# Editing an antibody Fv against a Kwoniella ubiquitin-like domain-containing protein

Target, a ubiquitin-like domain-containing protein from Kwoniella: MSGCVRGQTLVEQVHLYFIEYRHNGSYTYRHSWDGCISALSPLRFIFERWAGEEHCGESFENFHFRVKNPTVGRTLTGDESCRDLDIHSGTRIYIARISGTETGNPE

Starting Fv, numbered sequentially along each of VH and VL: VH: EVQLQQSGAELVRPGALVKLSCKASGFSITSYEMHWVKQRPEQGLELIGWINANSGRTIYDPKFQDKASITADTSSNTAYLQLSSLTSEDTAVYYCARRQFARLAYWGQGTTLTVSS VL: DIKMTQSPSSMSASLGESVTITCKASRDIDGYVSWYQQKPWKSPKTLIYYADKLEDGVPSRFSGSGSGQDYSLTISSLESDDTATYYCLQSYDHRLTFGSGTKLELK

Structure prediction before any mutation:
């Protein structure tokens, strides 16, 4: 099993990998997170789960999410589903903070 | 410590306009959705709408689309709720709240608005 | 818009008993339900989020369950301090909606 929970769900579950490049001083490193979402659910729900676990529940709208592949490079709004975009398990989603967004931690 | 401090009680006449404030401390309002919630006397909770103070994007419940205007001032870390054309139906406690992953995790103390002739 | 049908509207129970409050959504909301406790003249307090996750500082005698359209809050080992009104909230849609509330009184 690729990490998605099997249960009483009647709709295909899609296992996605979220890749964020983070900085530690001068060095950039790759951080990954993975999760599952129904193929019919808006992607914003897994974006929010990612932000919840990885950024203390910050608004996911402060980040952009991109699917990188040889034929389609696009920024996702989060209102699309995996089925809308023909996204299947194993797909990588690349994340970057939107310029001018939150730069501080809680005071 | 995360805190939301709301402005004081208001007593206003019908037809007036009022602007309620919610000052955040312990976090930047640009990082989290800021929500406004209405509660009439002995009634349930109703969402008015919310703002992403980073982008300025707002979402309103249709019942409040022509009643409410939500804004934010990032330099003072304060969210605002403006209510126009006040009637007795607007008499309520108004709460601000901060969303954190799938819930409204932090709430202000509420502001009582009374609309009276 | 998503309607949350909460029941019962009020209930009485004895100390030490267990009670269950339910919310039914007008559509599948994929676990995007949170539960709030509100005492007179006080702000609501988060108890449960994402269907079954316990908020920090909330006693474990509060628990949530459900999936799809059907969700429940269970309060076990009731204490007098549990006298309050309880609300569910869906956060599946951009326009969040509350249930109508359940007033719980201890005998």
């Amino acid at each position: 099993m690729s990490g998605c929970v099997r249960g009483q769900t009647l709709v295909e579950q899609v296992h996605l990998y979220f890749i964020e490049y983070r900085h530690n001083g001068s060095y950039t490193y790759r951080h990954s997170w993975d999760g599952c979402i129904s193929a019919l659910s808006p992607l914003r729900f897994i974006f929010e789960r990612w932000a919840g676990e990885e950024h203390c529940g910050e608004s996911f709208e402060n980040f952009h999410f991109r699917v990188k592949n040889p034929t389609v490079g696009r920024t996702l709004t989060g209102d699309e589903s995996c089925r809308d975009l023909d996204i299947h398990s194993g797909t990588r989603i690349y994340i970057a903070r939107i310029s001018g967004t939150e730069t501080g931690n809680p005071e | 410590e995360v805190q939301l401090q709301q402005s004081g009680a208001e007593l206003v006449r019908p037809g007036a306009l009022v602007k309620l404030s919610c000052k955040a401390s312990g976090f930047s309002i640009t990082s989290y959705e800021m929500h406004w919630v209405k509660q009439r006397p002995e009634q349930g909770l109703e969402l008015i709408g919310w703002i992403n103070a980073n982008s300025g994007r707002t979402i309103y419940d249709p019942k409040f689309q022509d009643k409410a205007s939500i804004t934010a001032d990032t330099s003072s870390n304060t969210a605002y709720l403006q209510l126009s054309s006040l009637t007795s139906e607007d008499t309520a406690v108004y709460y601000c709240a901060r969303r954190q992953f799938a819930r409204l995790a932090y709430w202000g103390q509420g502001t009582t608005l009374t609309v009276s002739s | 818009d998503i309607k949350m049908t909460q029941s019962p509207s009020s209930m009485s129970a004895s100390l030490g008993e267990s009670v269950t409050i339910t919310c039914k959504a007008s559509r599948d909301i994929d676990g995007y339900v949170s539960w709030y406790q509100q005492k007179p003249w006080k702000s609501p307090k988060t108890l449960i989020y994402y269907a079954d996750k316990l908020e920090d500082g909330v006693p474990s005698r509060f628990s949530g369950s459900g999936s799809g359209q059907d969700y429940s809050l269970t309060i076990s080992s009731l204490e007098s301090d549990d006298t309050a009104t309880y609300y569910c909230l869906q956060s599946y849609d951009h326009r969040l909606t509350f249930g109508s509330g359940t007033k719980l009184e201890l005998k």

All structures and outcomes here are computed predictions, untested by experiment.

## Round 1

Q: True or false: VH Y32R + VL Y32R + VL S91N strengthens predicted binding.

A: False; it is essentially unchanged, and the starting design remains the current lead. VH R32 keeps the tyrosine's hydrogen bond to the target C56 backbone and adds one to G57. VL R32 trades a hydrogen bond to the target F45 backbone for a salt bridge with E48, while VL N91 only grazes F45. The pose shifts and some packing on target E58 and E61 disappears, so gains and losses may cancel.

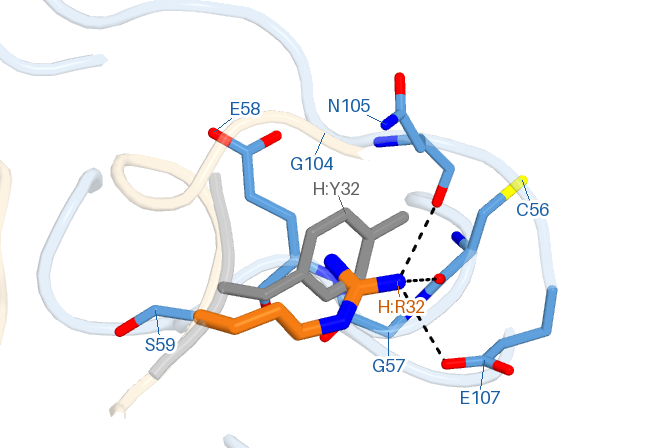
VH Y32R near target C56, G57 and E58, with the old side chain gray, the new one orange and target residues blue. Only one of the repeated predictions is pictured each time, with dashes for its possible hydrogen bonds; only those that persist from model to model count as bonds in the text.

## Round 2

Q: What does VH A102S do to the modelled strength of the complex?

A: It weakens it greatly. The backbone of VH A102 hydrogen-bonds to target E48, but the serine variant cannot be placed reliably. An added hydroxyl might disturb this part of CDR-H3, though there are no new contacts to confirm that.

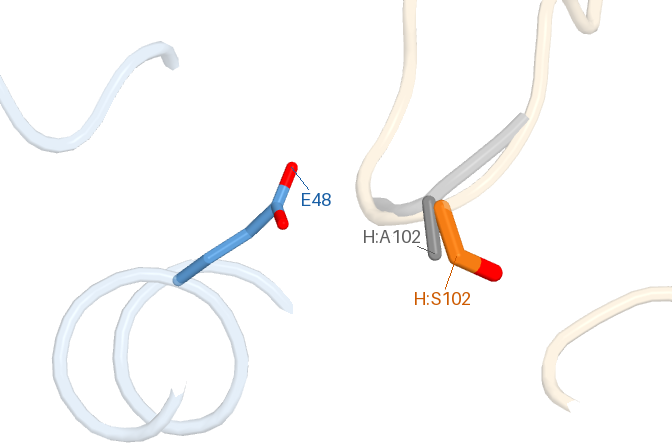
VH A102S, overlaid on the earlier pose, beside target E48.

## Round 3

Q: Does VH G26D + E33G + F101I improve complementarity with the target?

A: No, predicted binding is far worse, and no dependable pose emerges. In the current lead, VH F101 rests against target E48 and R49, while VH G26 and E33 only brush target P106 and S59, respectively. Lost packing or altered loop shape could be responsible, but no single edit can be blamed.

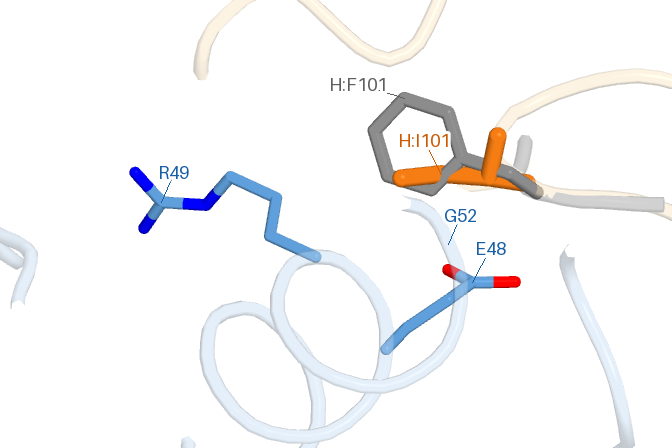
VH F101I, overlaid on the earlier pose, with target E48, R49 and G52.

## Round 4

Q: Does VH Y32F + VH F101I + VL Y50M impair binding?

A: No, predicted binding is left intact, and the current lead stays. VH F32 still lies against target G57 and E58 but lacks the hydroxyl that bonded to C56. In a shifted pose, VH I101 meets target G52 instead of E48 and R49, and VL M50 gives up a faint contact with target R49. Isoleucine at VH 101 is therefore tolerable, at least in this company.

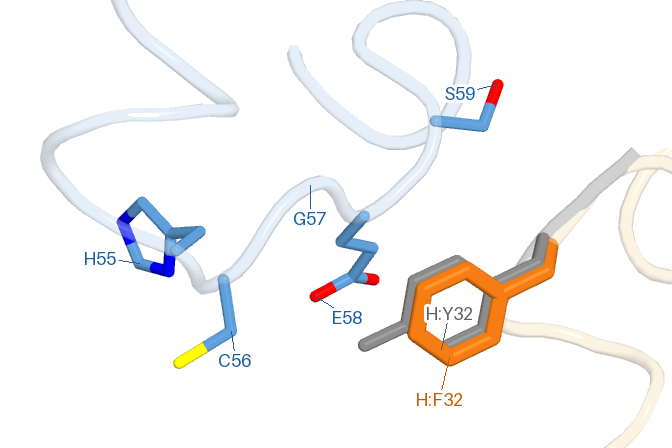
VH Y32F alongside target H55 through S59.

## Round 5

Q: Does VH S31R compromise binding relative to the current lead?

A: No, it is a predicted improvement and is carried forward. Arginine keeps serine's packing against target E58 and its backbone hydrogen bond with S59, then adds a salt bridge to E58. Its backbone also bonds to target N62, and VH F101 gains a backbone bond with target G57. Pairing with the acidic E58 plausibly outweighs having the positive target R97 nearby.

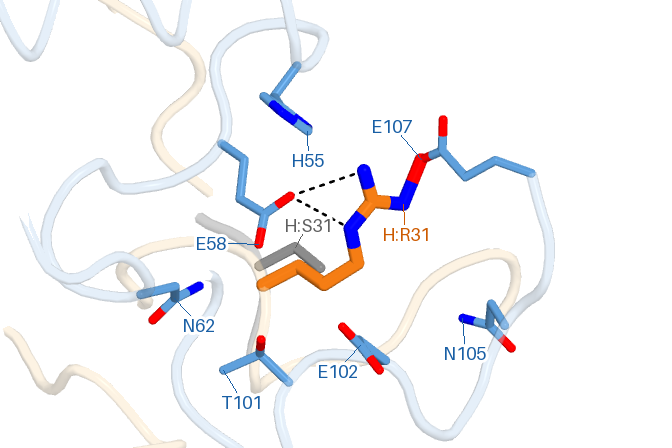
VH S31R with target H55, E58 and N62.

## Round 6

Q: If we swap in VH Y32F, does the binder hold the target any differently?

A: Not really; the predicted hold is the same, and the edit is not kept. In the current lead this tyrosine simply lies against target G57 and E58, as phenylalanine also does. The ring appears to matter more than its hydroxyl. The backbone bond between VH F101 and target G57 disappears at no evident cost.

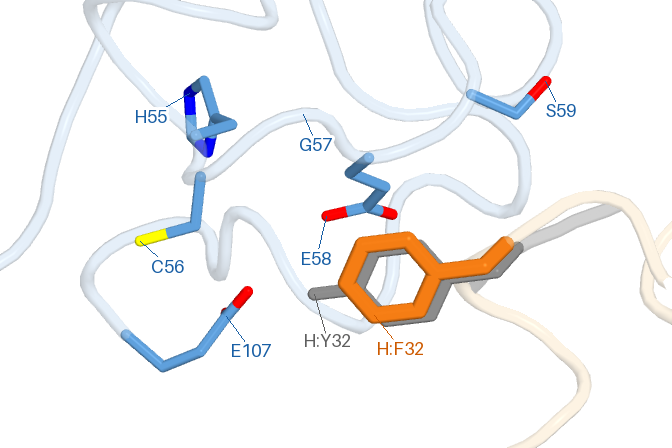
VH Y32F beside target C56, G57 and E58.

## Round 7

Q: True or false: VH F101H strengthens predicted binding.

A: False; it gets weaker. Phenylalanine lies against target E48 and R49 and makes a backbone bond with G57. Histidine instead touches target G52 and hydrogen-bonds to its backbone. Isoleucine also moves to G52 in round 4 without an overall penalty, so histidine's greater polarity may be the problem.

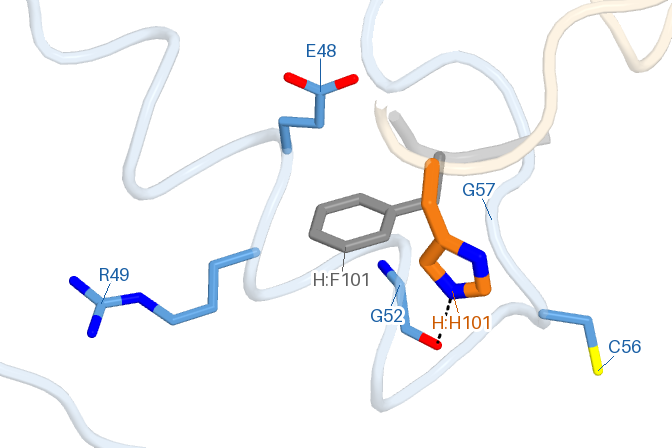
VH F101H among target E48, R49, G52 and G57.

## Round 8

Q: What does VH R57S do to the modelled strength of the complex?

A: It weakens it sharply, leaving no trustworthy pose. VH R57 forms a salt bridge with target E61, and serine has neither the charge nor the reach to replace it. That pair probably anchors CDR-H2.

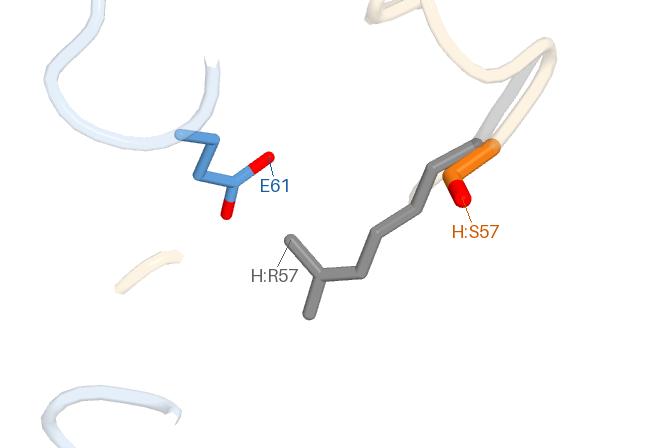
VH R57S, overlaid on the earlier pose, near target E61.

## Round 9

Q: Does VH N54L + VL D30L + VL H94Y improve complementarity at the interface?

A: Yes, predicted binding improves, and all three edits join the current lead. VH L54 settles against target N62, whereas asparagine touched T101. VL L30 reaches target F45, where aspartate had no steady contact. VL Y94 replaces histidine's glancing contacts with packing against target R44 and a hydrogen bond to D79. Better nonpolar coverage is a plausible reason, but this round cannot divide the credit.

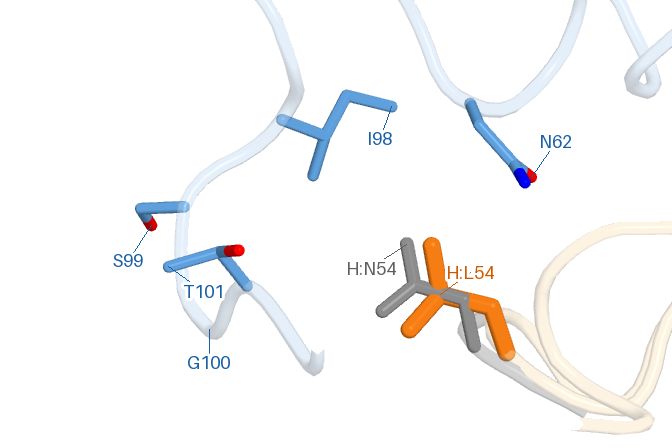
VH N54L with target N62, I98 and T101.

## Round 10

Q: Does VH R99K impair binding to the target?

A: No, predicted binding is preserved, though without a gain the arginine stays. Lysine makes the same salt bridge with target E48, suggesting that a long, positive side chain is enough here.

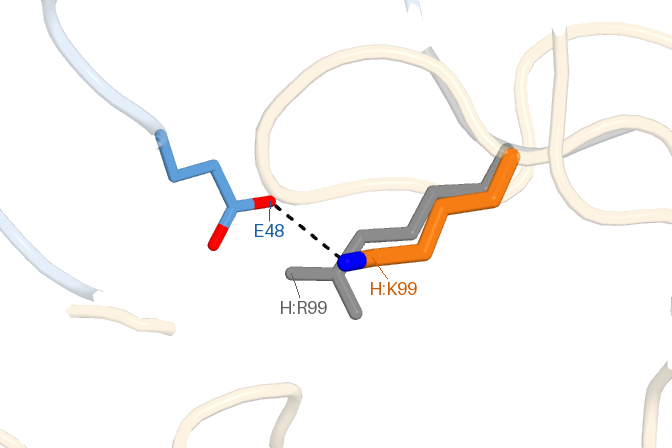
VH R99K beside target E48.

## Round 11

Q: Does VL Y32F compromise binding relative to the current lead?

A: Yes, predicted binding suffers. The ring still sits against target F45, but removing the hydroxyl removes a hydrogen bond to that residue's backbone. A polar group seems useful here. Arginine loses the same bond in round 1, where its salt bridge or the accompanying edits may compensate.

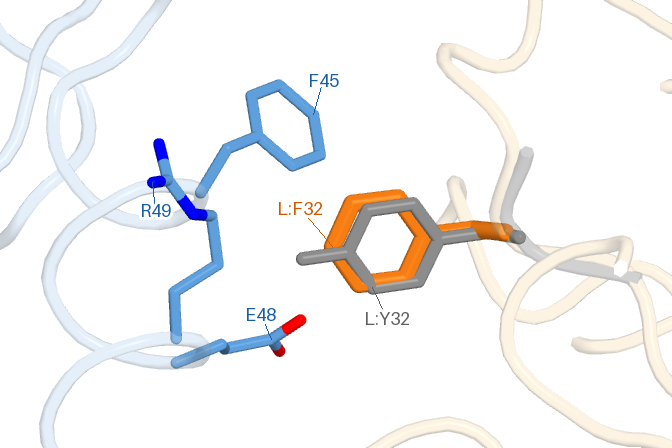
VL Y32F with target F45, E48 and R49.

## Round 12

Q: With VL D52S swapped in, does the binder hold on any differently?

A: Not really; the modelled hold is as before, and the edit is left out. Neither aspartate nor serine makes a lasting target contact from this CDR-L2 position, which probably explains the indifference.

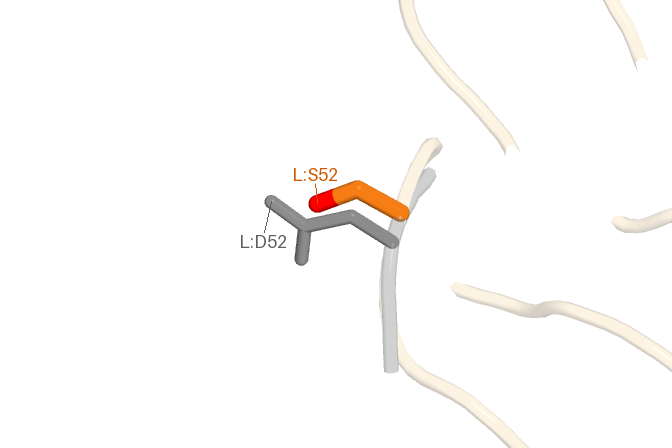
VL D52S, with no target residue close enough to draw.

## Round 13

Q: True or false: VH T30Y strengthens predicted binding.

A: False; it weakens. The backbone of VH T30 hydrogen-bonds to target N62. Tyrosine loses that bond and only skims target N62, T101, E102 and T103, perhaps because its bulk displaces the loop. New hydrogen bonds from VH N52 to target S59 and E61 do not make up the difference.

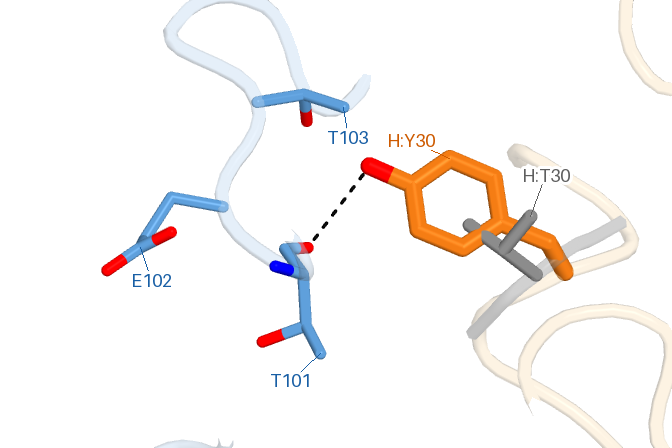
VH T30Y near target T101, E102 and T103.

## Round 14

Q: What does VL L30R do to the computed strength of the complex?

A: It weakens it. Arginine finds a hydrogen bond to target S41 but abandons leucine's contact with F45. Covering that aromatic ring with a nonpolar side chain appears to be worth more than the polar bond.

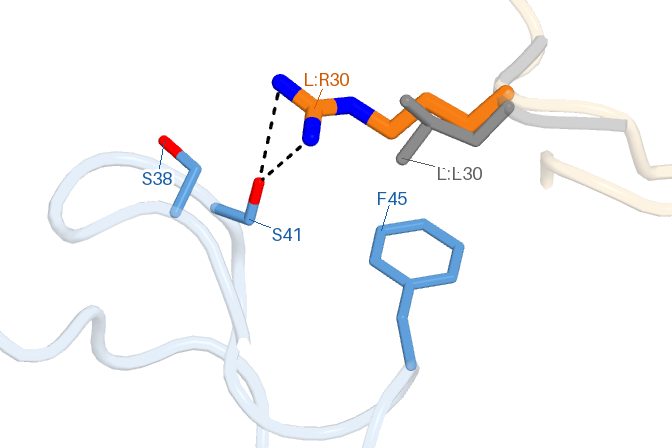
VL L30R with target S38, S41 and F45.

## Round 15

Q: Does VH R57H improve complementarity with the target?

A: No, predicted binding worsens greatly, and the variant has no reliable placement. Histidine is shorter than arginine and mostly uncharged at neutral pH, making it a poor salt-bridge partner for target E61. Together with the serine result, this points to a need for reach and positive charge.

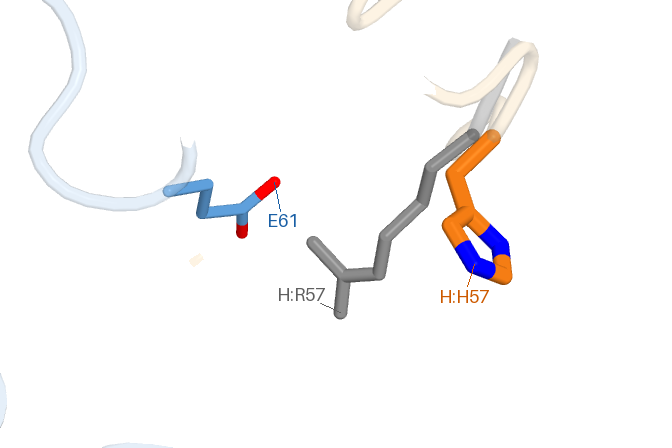
VH R57H, overlaid on the earlier pose, beside target E61.

## Round 16

Q: Does VH A102H impair binding?

A: Yes, predicted binding is impaired. Both alanine and histidine only graze target E48 here, so the local contacts explain little, although VL L30 loses its contact with target F45. Since serine also fares badly, this position may need a small, nonpolar residue.

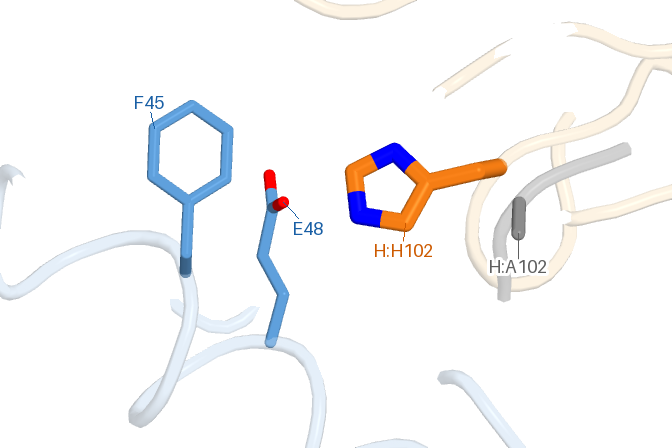
VH A102H near target F45 and E48.

## Round 17

Q: Does VH F27H compromise binding relative to the current lead?

A: No, it improves predicted binding and is carried forward. Neither side chain touches the target steadily. Elsewhere, VH E33 and N52 gain hydrogen bonds to target S59, and E33 also nestles against it. An indirect adjustment of CDR-H1 is possible, but these contacts also arise in the losing variants of rounds 13 and 14, so they do not fully explain the gain.

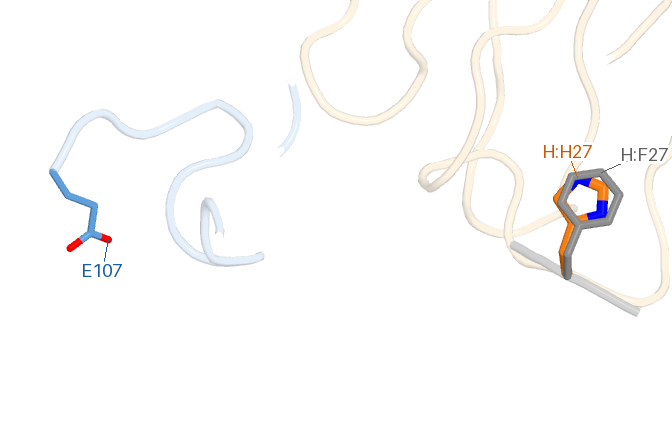
VH F27H with target E107.

## Round 18

Q: If we swap in VH N52K, does the binder's hold change?

A: Yes, the predicted hold loosens. Asparagine hydrogen-bonds to target S59 and N62. Lysine keeps a bond to S59 and adds a salt bridge with target E61, but loses N62, while VH E33 loses its contacts with target S59. The longer side chain may disrupt a compact polar network that is worth more than the extra charge pair.

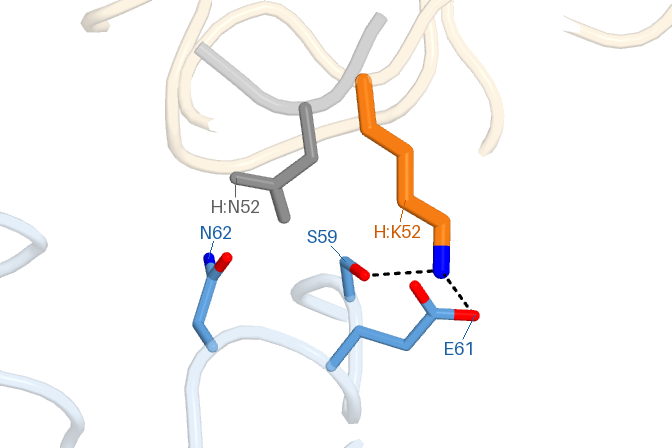
VH N52K among target S59, E61 and N62.

## The best design and what the target favors

The best design comes from round 17 and carries VH F27H + S31R + N54L and VL D30L + H94Y. It is predicted to bind far better than the start, with moderate confidence in the modelled interface.

Its sequence: VH: EVQLQQSGAELVRPGALVKLSCKASGHSITRYEMHWVKQRPEQGLELIGWINALSGRTIYDPKFQDKASITADTSSNTAYLQLSSLTSEDTAVYYCARRQFARLAYWGQGTTLTVSS VL: DIKMTQSPSSMSASLGESVTITCKASRDILGYVSWYQQKPWKSPKTLIYYADKLEDGVPSRFSGSGSGQDYSLTISSLESDDTATYYCLQSYDYRLTFGSGTKLELK

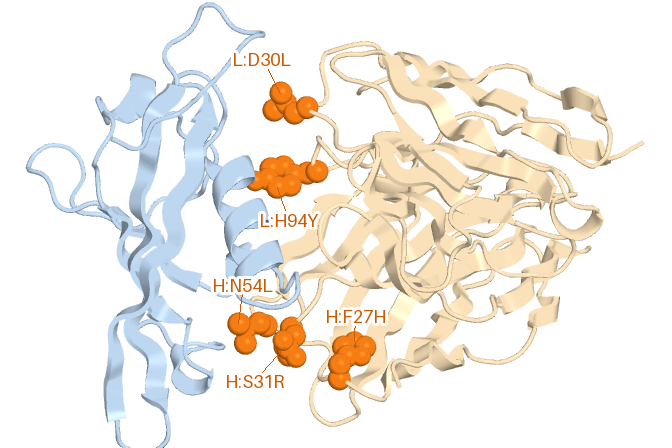
The final complex, with the target pale blue, the binder pale orange and side chains that differ from the start as orange spheres.

The predictions favor long, positive side chains facing three target glutamates: VH R31 for E58, VH R57 for E61, and arginine or lysine at VH 99 for E48. Around target F45 they favor nonpolar and aromatic cover from VL L30, Y32 and Y92. Tyrosine is preferred to phenylalanine at VL 32, although its hydrogen bond is absent from the final model. VH 101 suits a hydrophobic residue, and VH 32 accepts tyrosine or phenylalanine.

Compact residues at VH 30 and 52 preserve the hydrogen bonds around target S59 and N62. VH L54, against target N62 and I98, and VL Y94, against target R44 and D79, are supported only as part of a combined edit. VH H27 seems to help indirectly.

The predictions argue against shortening and neutralizing VH R57, enlarging VH A102, T30 or N52, and putting histidine at VH 101 or arginine at VL 30. An added hydrogen bond or salt bridge tends not to pay here when it displaces existing packing or polar contacts.